Student: The target is a PemK/MazF family toxin from an Actinomycetes type II toxin-antitoxin system, with this sequence: MSRTPRPGDIFYVTDVSLSLPPEDDREVHASRRPCLILSCEEKNSQPGWPILLIAPISSSTNRRTQYCVKLGAGEGNLPRKCWVRVPAVQPLAKDDISDYLGSISQARLEEVQAGLMMYMGIDLASTEEELGSAGITFDPSL

The starting design is a 69-residue minibinder: QSEESKRLERMARAAIKRLEKEAPKVDPKKRKQLELVIEAFKFAIENKNSSDLQNLIKFLEAFILFLHQ

Structure prediction before any mutation:
Amino acid sequence: MSRTPRPGDIFYVTDVSLSLPPEDDREVHASRRPCLILSCEEKNSQPGWPILLIAPISSSTNRRTQYCVKLGAGEGNLPRKCWVRVPAVQPLAKDDISDYLGSISQARLEEVQAGLMMYMGIDLASTEEELGSAGITFDPSL
Amino acid sequence: QSEESKRLERMARAAIKRLEKEAPKVDPKKRKQLELVIEAFKFAIENKNSSDLQNLIKFLEAFILFLHQ
């Protein structure tokens, strides 16, 4: 069966549980796609907390943005190159994930997290700057 | 307890009302996701978890943008 979701895990989710742009989709009934888990393990395992935060993964190039992160074939057991669609990050009911596919490396997860923070306008520099210095403001547009 | 905790709870209840007003206006697929966010707000209120309330309130504006895509 499935494992407890951790950030960086990829699970299949049926398309009916997702809000997806139409371009990916000559949507077929019972279609499913891989989704990257972004929410932390503490919340994913917390009884009563209803949400996983996920980003859909797509092989289509038509909706690629600067925030999408390219994954190569074999990463996370994905069969071909594809993109994590950071702008399509969305909440998902914990019960709507199905089969575990694989996990991406910590380095790749950090790329996705940085892209998400930039997309949301959150200052990424504060994590690194607390180790070295303060006062650097980070413009999400770079 | 604290004035900040009371303020956060008040803001969260207002956020729930705002989201409930949006529900009939959005795509049915997004309604499920909207209801999940409402449920998360209610859970954080019940548990008096100020950190969760703060994070949900910060998330709210990004989520409103998502609803209107």

Where do they meet?

Tutor: The binder's second and third helices cover a largely nonpolar patch formed by target Trp49, Pro50, Ile51, Pro91, Leu92 and Ala93. Target Ser19, Lys43, Gln90 and Asp96 offer polar partners. All structures and outcomes here are computed, with no experimental confirmation.

Student: What happens when binder Leu36 is changed to Phe?

Tutor: Predicted affinity decreases sharply. Leu36, on helix 2, nestles against target Ile51, Leu92 and Ala93, and with Phe the complex has no reliable modelled arrangement. Both are hydrophobic, so the rigid ring may simply be the wrong shape.

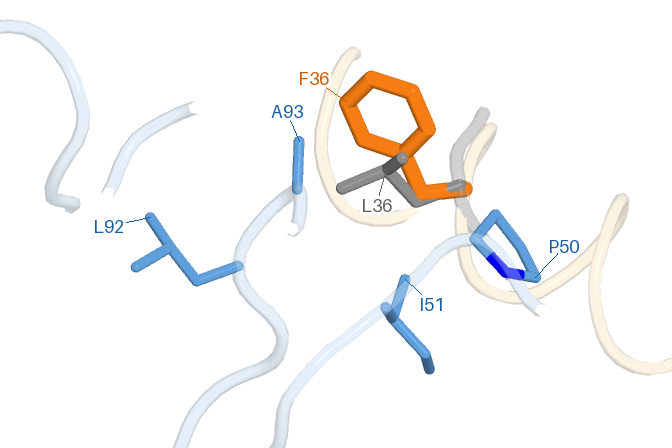
Leu36 to Phe near target Ile51, Leu92 and Ala93, with the old side chain gray, the new one orange and target residues blue. Dashes in these pictures mark polar contacts in a single prediction; a bond that most other predictions lack is treated as absent in the text.

Student: And Ala40 to Leu?

Tutor: That is expected to reduce affinity greatly. Ala40 lies one helical turn along, against target Trp49 and Pro50, and the variant's placement is uncertain. A methyl group probably lets the helix approach closely, where leucine would hold it away.

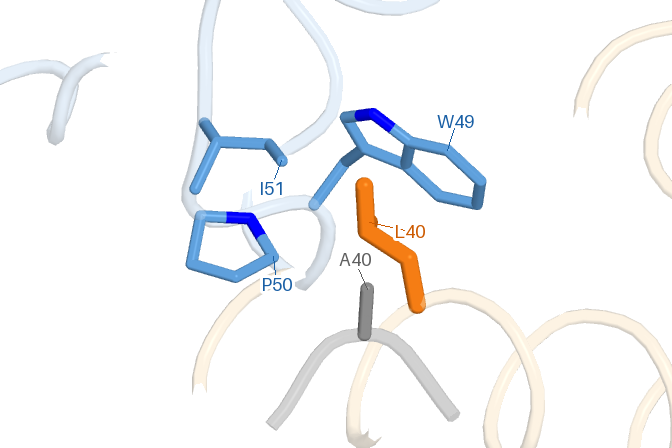
Ala40 to Leu beside target Trp49, Pro50 and Ile51.

Student: How does Phe43 to Trp fare?

Tutor: It comes out behind in the prediction. Phe43, also on helix 2, rests against target Gly48 and Trp49. No dependable pose emerges with Trp, whose larger double ring may fit this loop less well.

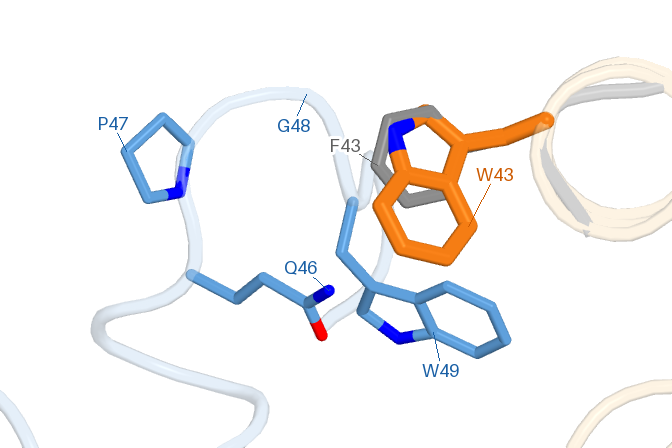
Phe43 to Trp, overlaid on the earlier pose, near target Gly48 and Trp49.

Student: What about a smaller ring, Phe43 to His?

Tutor: Predicted affinity decreases steeply, and the docking is again unresolved. Histidine is more polar and offers less hydrophobic surface to target Gly48 and Trp49. Taken with Trp, this suggests that being aromatic is not enough.

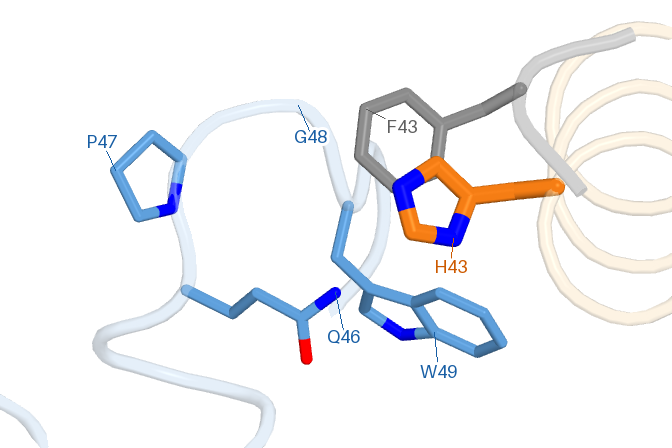
Phe43 to His beside target Gly48 and Trp49.

Student: Suppose we combine Ala40 to Asp with Phe43 to Tyr.

Tutor: The pair comes out far behind in the prediction, with no trustworthy pose. Asp would bring a charge against target Trp49 and Pro50, while Tyr adds a hydroxyl near the same loop. Burying either without a partner is costly, but their effects cannot be separated.

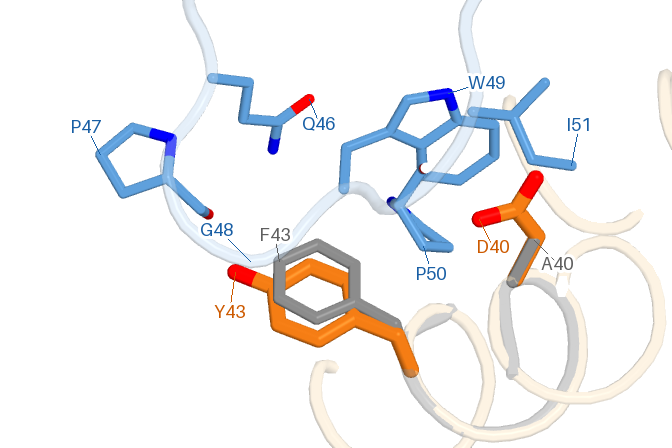
Ala40 to Asp and Phe43 to Tyr, overlaid on the earlier pose, near target Gly48, Trp49 and Pro50.

Student: And Leu36 to Ala with Ala40 to His?

Tutor: Together they are expected to reduce affinity severely, and the binder cannot be placed with confidence. Ala36 could leave a gap beside target Ile51 and Leu92, while His40 could crowd target Trp49 and Pro50. Either or both may be responsible.

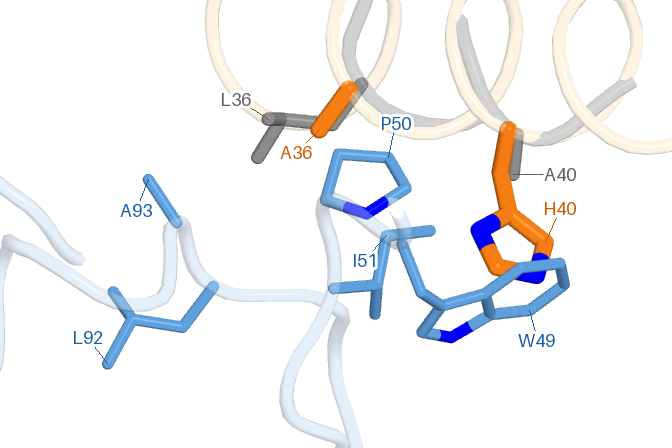
Leu36 to Ala and Ala40 to His, overlaid on the earlier pose, near target Trp49, Pro50, Ile51 and Leu92.

Student: What does Val37 to Ser do?

Tutor: Predicted affinity decreases. Val37, on helix 2, touches the nonpolar ring of target Pro91. The variant's pose is unclear, but a small, polar serine would presumably cover that ring poorly.

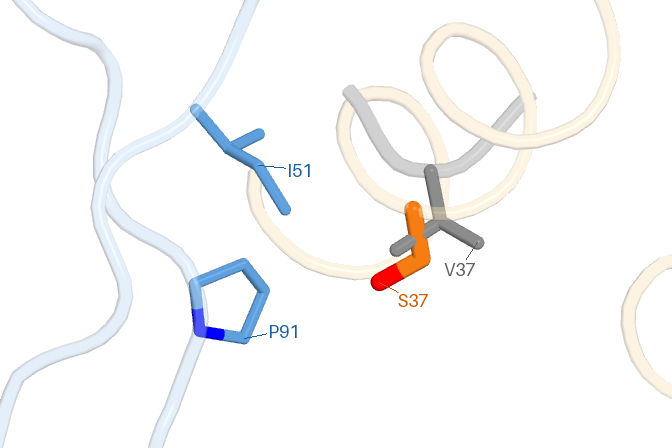
Val37 to Ser near target Ile51 and Pro91.

Student: How about Leu36 to Thr?

Tutor: This mutation is expected to reduce affinity, and it yields no settled complex. Threonine is shorter and partly polar, so it may not fill the space by target Ile51, Leu92 and Ala93. With the Phe result, that points to a need for both fit and hydrophobicity.

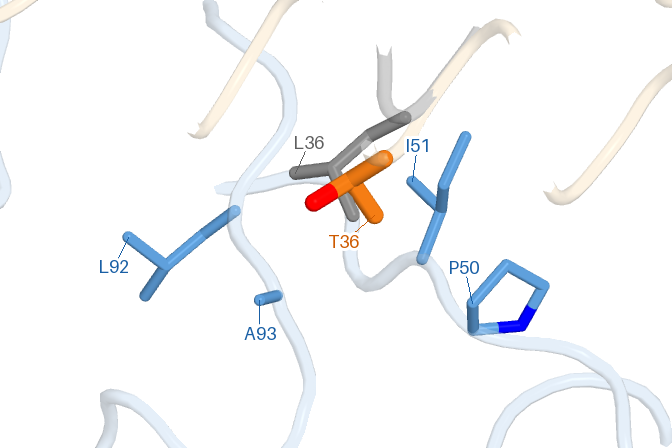
Leu36 to Thr beside target Ile51, Leu92 and Ala93.

Student: Next, Val37 to Asp with Phe63 to Tyr?

Tutor: Predicted affinity decreases by a wide margin. Val37 and Phe63, the latter on helix 3, both meet target Pro91, and the new geometry is uncertain. Adding polar groups around that ring is a plausible cause, consistent with Ser37, though neither mutation is isolated.

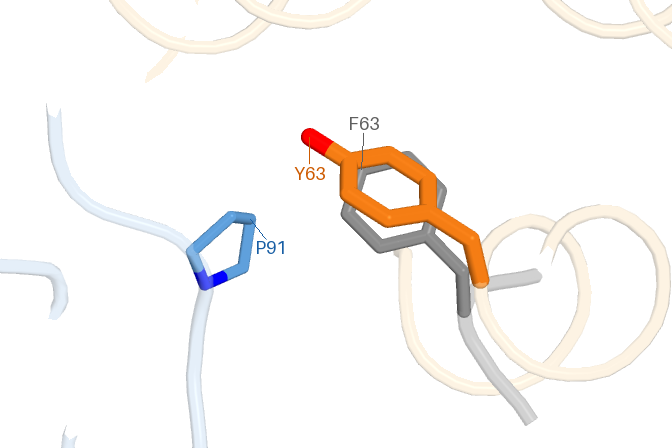
Phe63 to Tyr, overlaid on the earlier pose, near target Pro91.

Student: What comes of Leu67 to Ile?

Tutor: It is expected to enhance affinity greatly and becomes the best design so far. Neither side chain at this helix 3 position keeps a contact with the target. The pose shifts, however: binder Gln33 gains hydrogen bonds to target Ser19 and the backbone of target Pro91, and binder Phe43 reaches target Gln46. The effect seems indirect, perhaps through how the binder's helices fit together.

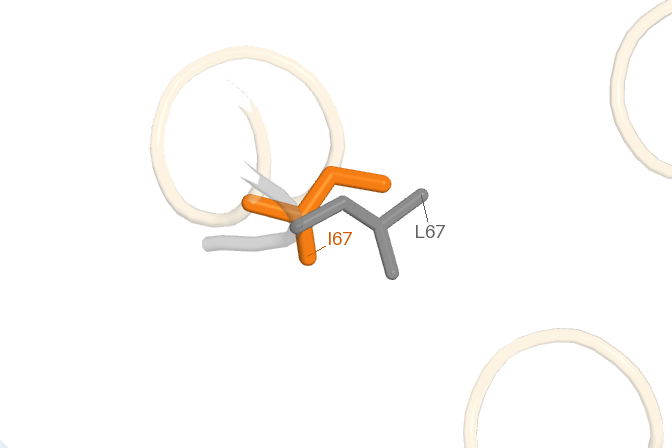
Leu67 to Ile, with the old binder overlaid on the new pose and no target residue close enough to draw.

Student: Building on Ile67, what about Lys58 to Trp and Glu61 to Phe?

Tutor: They come out behind in the prediction and are dropped. On helix 3, Lys58 only grazes target Met120, whereas Trp lies against target Met120, Leu124 and Phe138. Phe61 keeps the glutamate's contact with target Phe138 and adds target Leu131. But binder Leu36 loses target Leu92, so the added bulk may disturb the central fit.

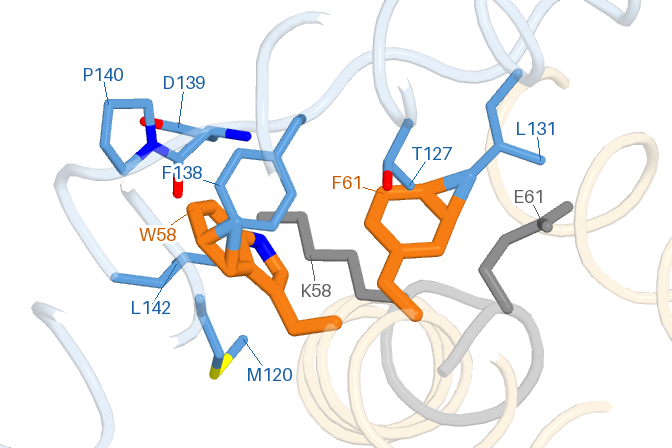
Lys58 to Trp and Glu61 to Phe near target Met120, Leu131 and Phe138.

Student: And Glu39 to Lys with Ala40 to Ser?

Tutor: Predicted affinity decreases heavily, leaving no credible pose. In the best design so far, Glu39 touches target Pro50, and Ala40 meets target Trp49, Pro50 and Ile51. The charge reversal could be at fault, as could a hydroxyl in that snug, nonpolar spot.

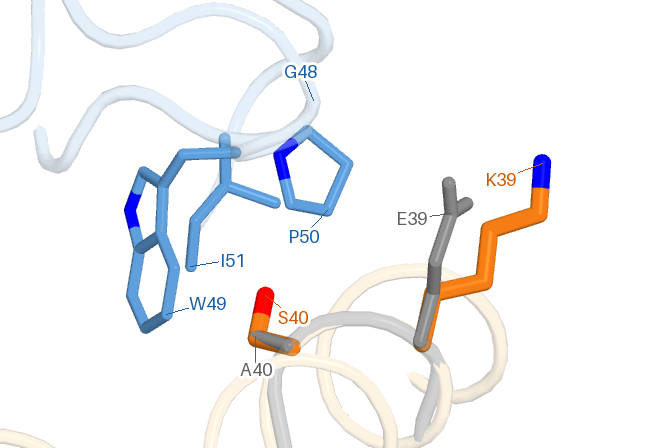
Glu39 to Lys and Ala40 to Ser beside target Trp49, Pro50 and Ile51.

Student: How do Glu4 to Ser and Lys30 to Val perform?

Tutor: They come out ahead in the prediction, and both are carried forward. Position 4, on helix 1, has no lasting target contact either way. On helix 2, Lys30 leans on target Ser19, which Val only brushes. The pose moves, and binder Lys32 loses its salt bridge to target Asp96. These contacts do not explain the gain.

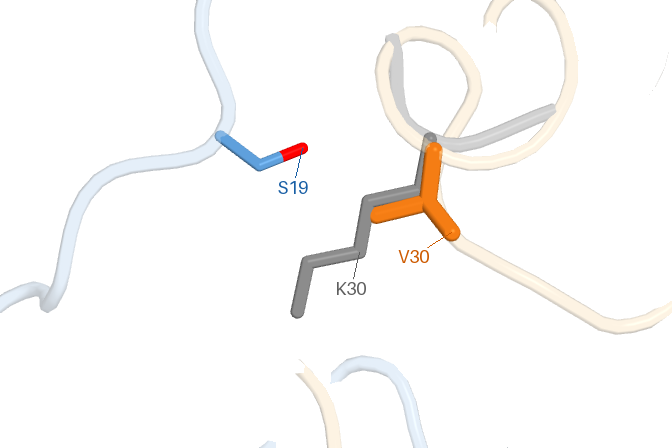
Lys30 to Val near target Ser19, with the old binder overlaid on the new pose.

Student: What follows from Phe59 to Ile?

Tutor: Predicted affinity increases, making this the best design so far. Phe59, on helix 3, spans target Leu53, Val89, Gln90 and Pro91, while Ile retains only Leu53. Binder Lys32 regains its salt bridge to target Asp96, although binder Gln33 stops resting against target Pro91. A smaller hydrophobic residue may let the surrounding interface settle better.

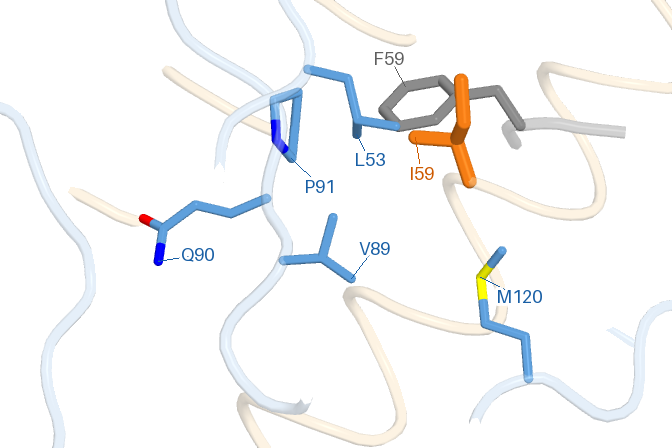
Phe59 to Ile near target Leu53, Val89, Gln90 and Pro91.

Student: What about Leu36 to Tyr with Leu60 to Tyr?

Tutor: That variant comes out far behind in the prediction, its placement unresolved. A ring again replaces the leucine facing target Ile51, Leu92 and Ala93, echoing Phe36. Leu60, on helix 3, has no regular target contact, but Tyr there could also contribute by upsetting the binder's fold.

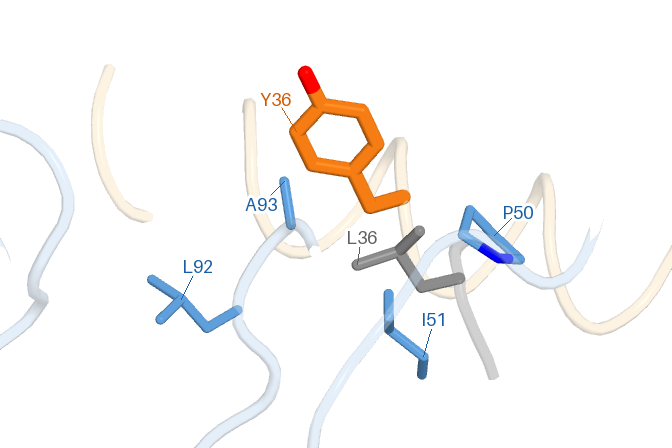
Leu36 to Tyr beside target Ile51, Leu92 and Ala93.

Student: And Arg18 to Leu?

Tutor: Predicted affinity is essentially unchanged, so Arg stays. From helix 1, Arg18 skims target Ala134 and Ile136, whereas Leu settles against target Phe138. That pairing is chemically reasonable but apparently adds little.

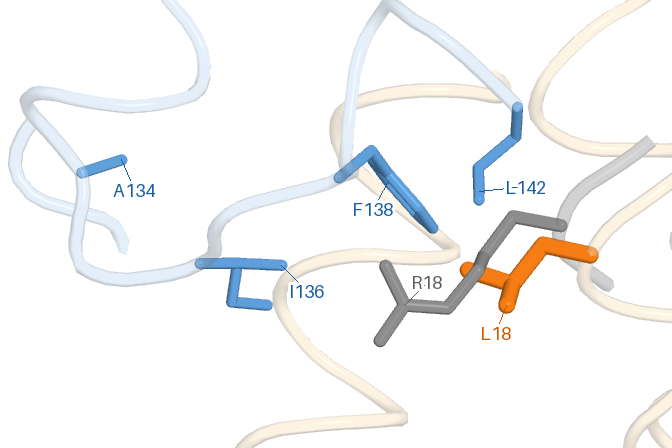
Arg18 to Leu near target Ala134, Ile136 and Phe138.

Student: What does a round with Lys29 to Arg and Phe66 to Leu give?

Tutor: The pair is expected to enhance affinity, and both are kept. On helix 2, Arg29 preserves the lysine's contact with target Val16 and adds a salt bridge to target Asp25. On helix 3, Phe66 touches target Ser19, Pro21 and Ala88, while Leu meets target Ala88 and Gln90. Arginine's reach and broad charged group may help, but neither mutation can take sole credit.

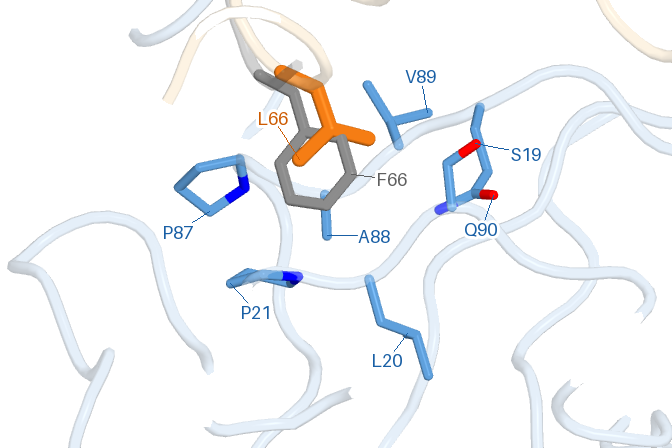
Phe66 to Leu near target Ser19, Pro21, Ala88 and Gln90.

Student: And Ala40 to Met with Phe43 to Leu?

Tutor: Predicted affinity decreases drastically, with no convincing pose, so both are discarded. Met may crowd target Trp49 and Pro50, as Leu40 seemed to, and Leu43 lacks the flat ring that lies along target Gln46, Gly48 and Trp49. Their separate shares are unknown.

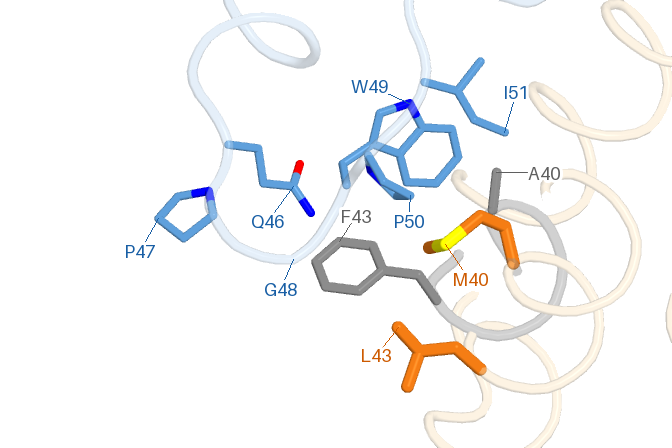
Ala40 to Met and Phe43 to Leu near target Gln46, Gly48, Trp49 and Pro50.

Student: Which design is best overall?

Tutor: The one carrying Glu4 to Ser, Lys29 to Arg, Lys30 to Val, Phe59 to Ile, Phe66 to Leu and Leu67 to Ile. It comes out far ahead of the start in the prediction, with a confidently modelled interface.

Its sequence is: QSESSKRLERMARAAIKRLEKEAPKVDPRVRKQLELVIEAFKFAIENKNSSDLQNLIKILEAFILLIHQ

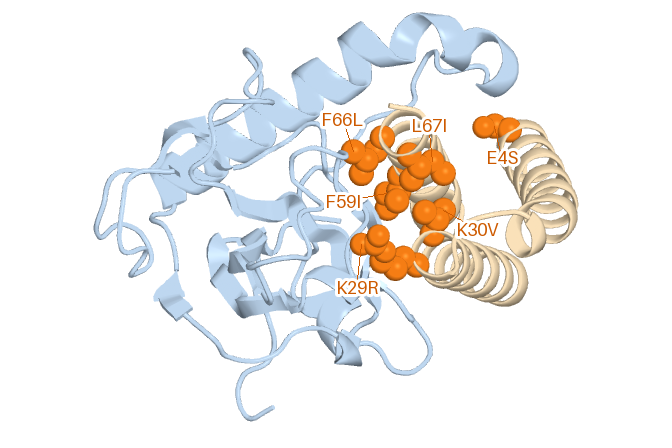
The whole final complex, with the target pale blue, the binder pale orange and side chains that differ from the start as orange spheres.

Student: So what does this target want from a binder?

Tutor: The predictions favor a closely fitted nonpolar face on helix 2. That means Leu36 against target Ile51, Leu92 and Ala93, Val37 against target Pro91, a tiny Ala40 against target Trp49 and Pro50, and Phe43 along the target's Gln46 to Trp49 loop. Every variant altering these binder positions comes out behind, though many carry a second mutation.

On helix 3, binder Leu56 and Phe63 cover target Trp49 and Pro91. The predictions prefer Ile to Phe at binder position 59, facing target Leu53, and Ile to Leu at 67, despite its lack of direct contact. Leu66 is favored together with Arg29.

Polar residues complete the modelled interface. Binder Arg29, Lys32 and Asp52 pair with target Asp25, Asp96 and Lys43, respectively, while binder Gln33 hydrogen-bonds to target Ser19, Gln90 and the Pro91 backbone.

The predictions argue against rings at binder position 36, bulk at 40 and polar replacements across the central face. Extra hydrophobic contact near target Phe138 brings no predicted gain, so a good fit appears to matter more than touching more of the target.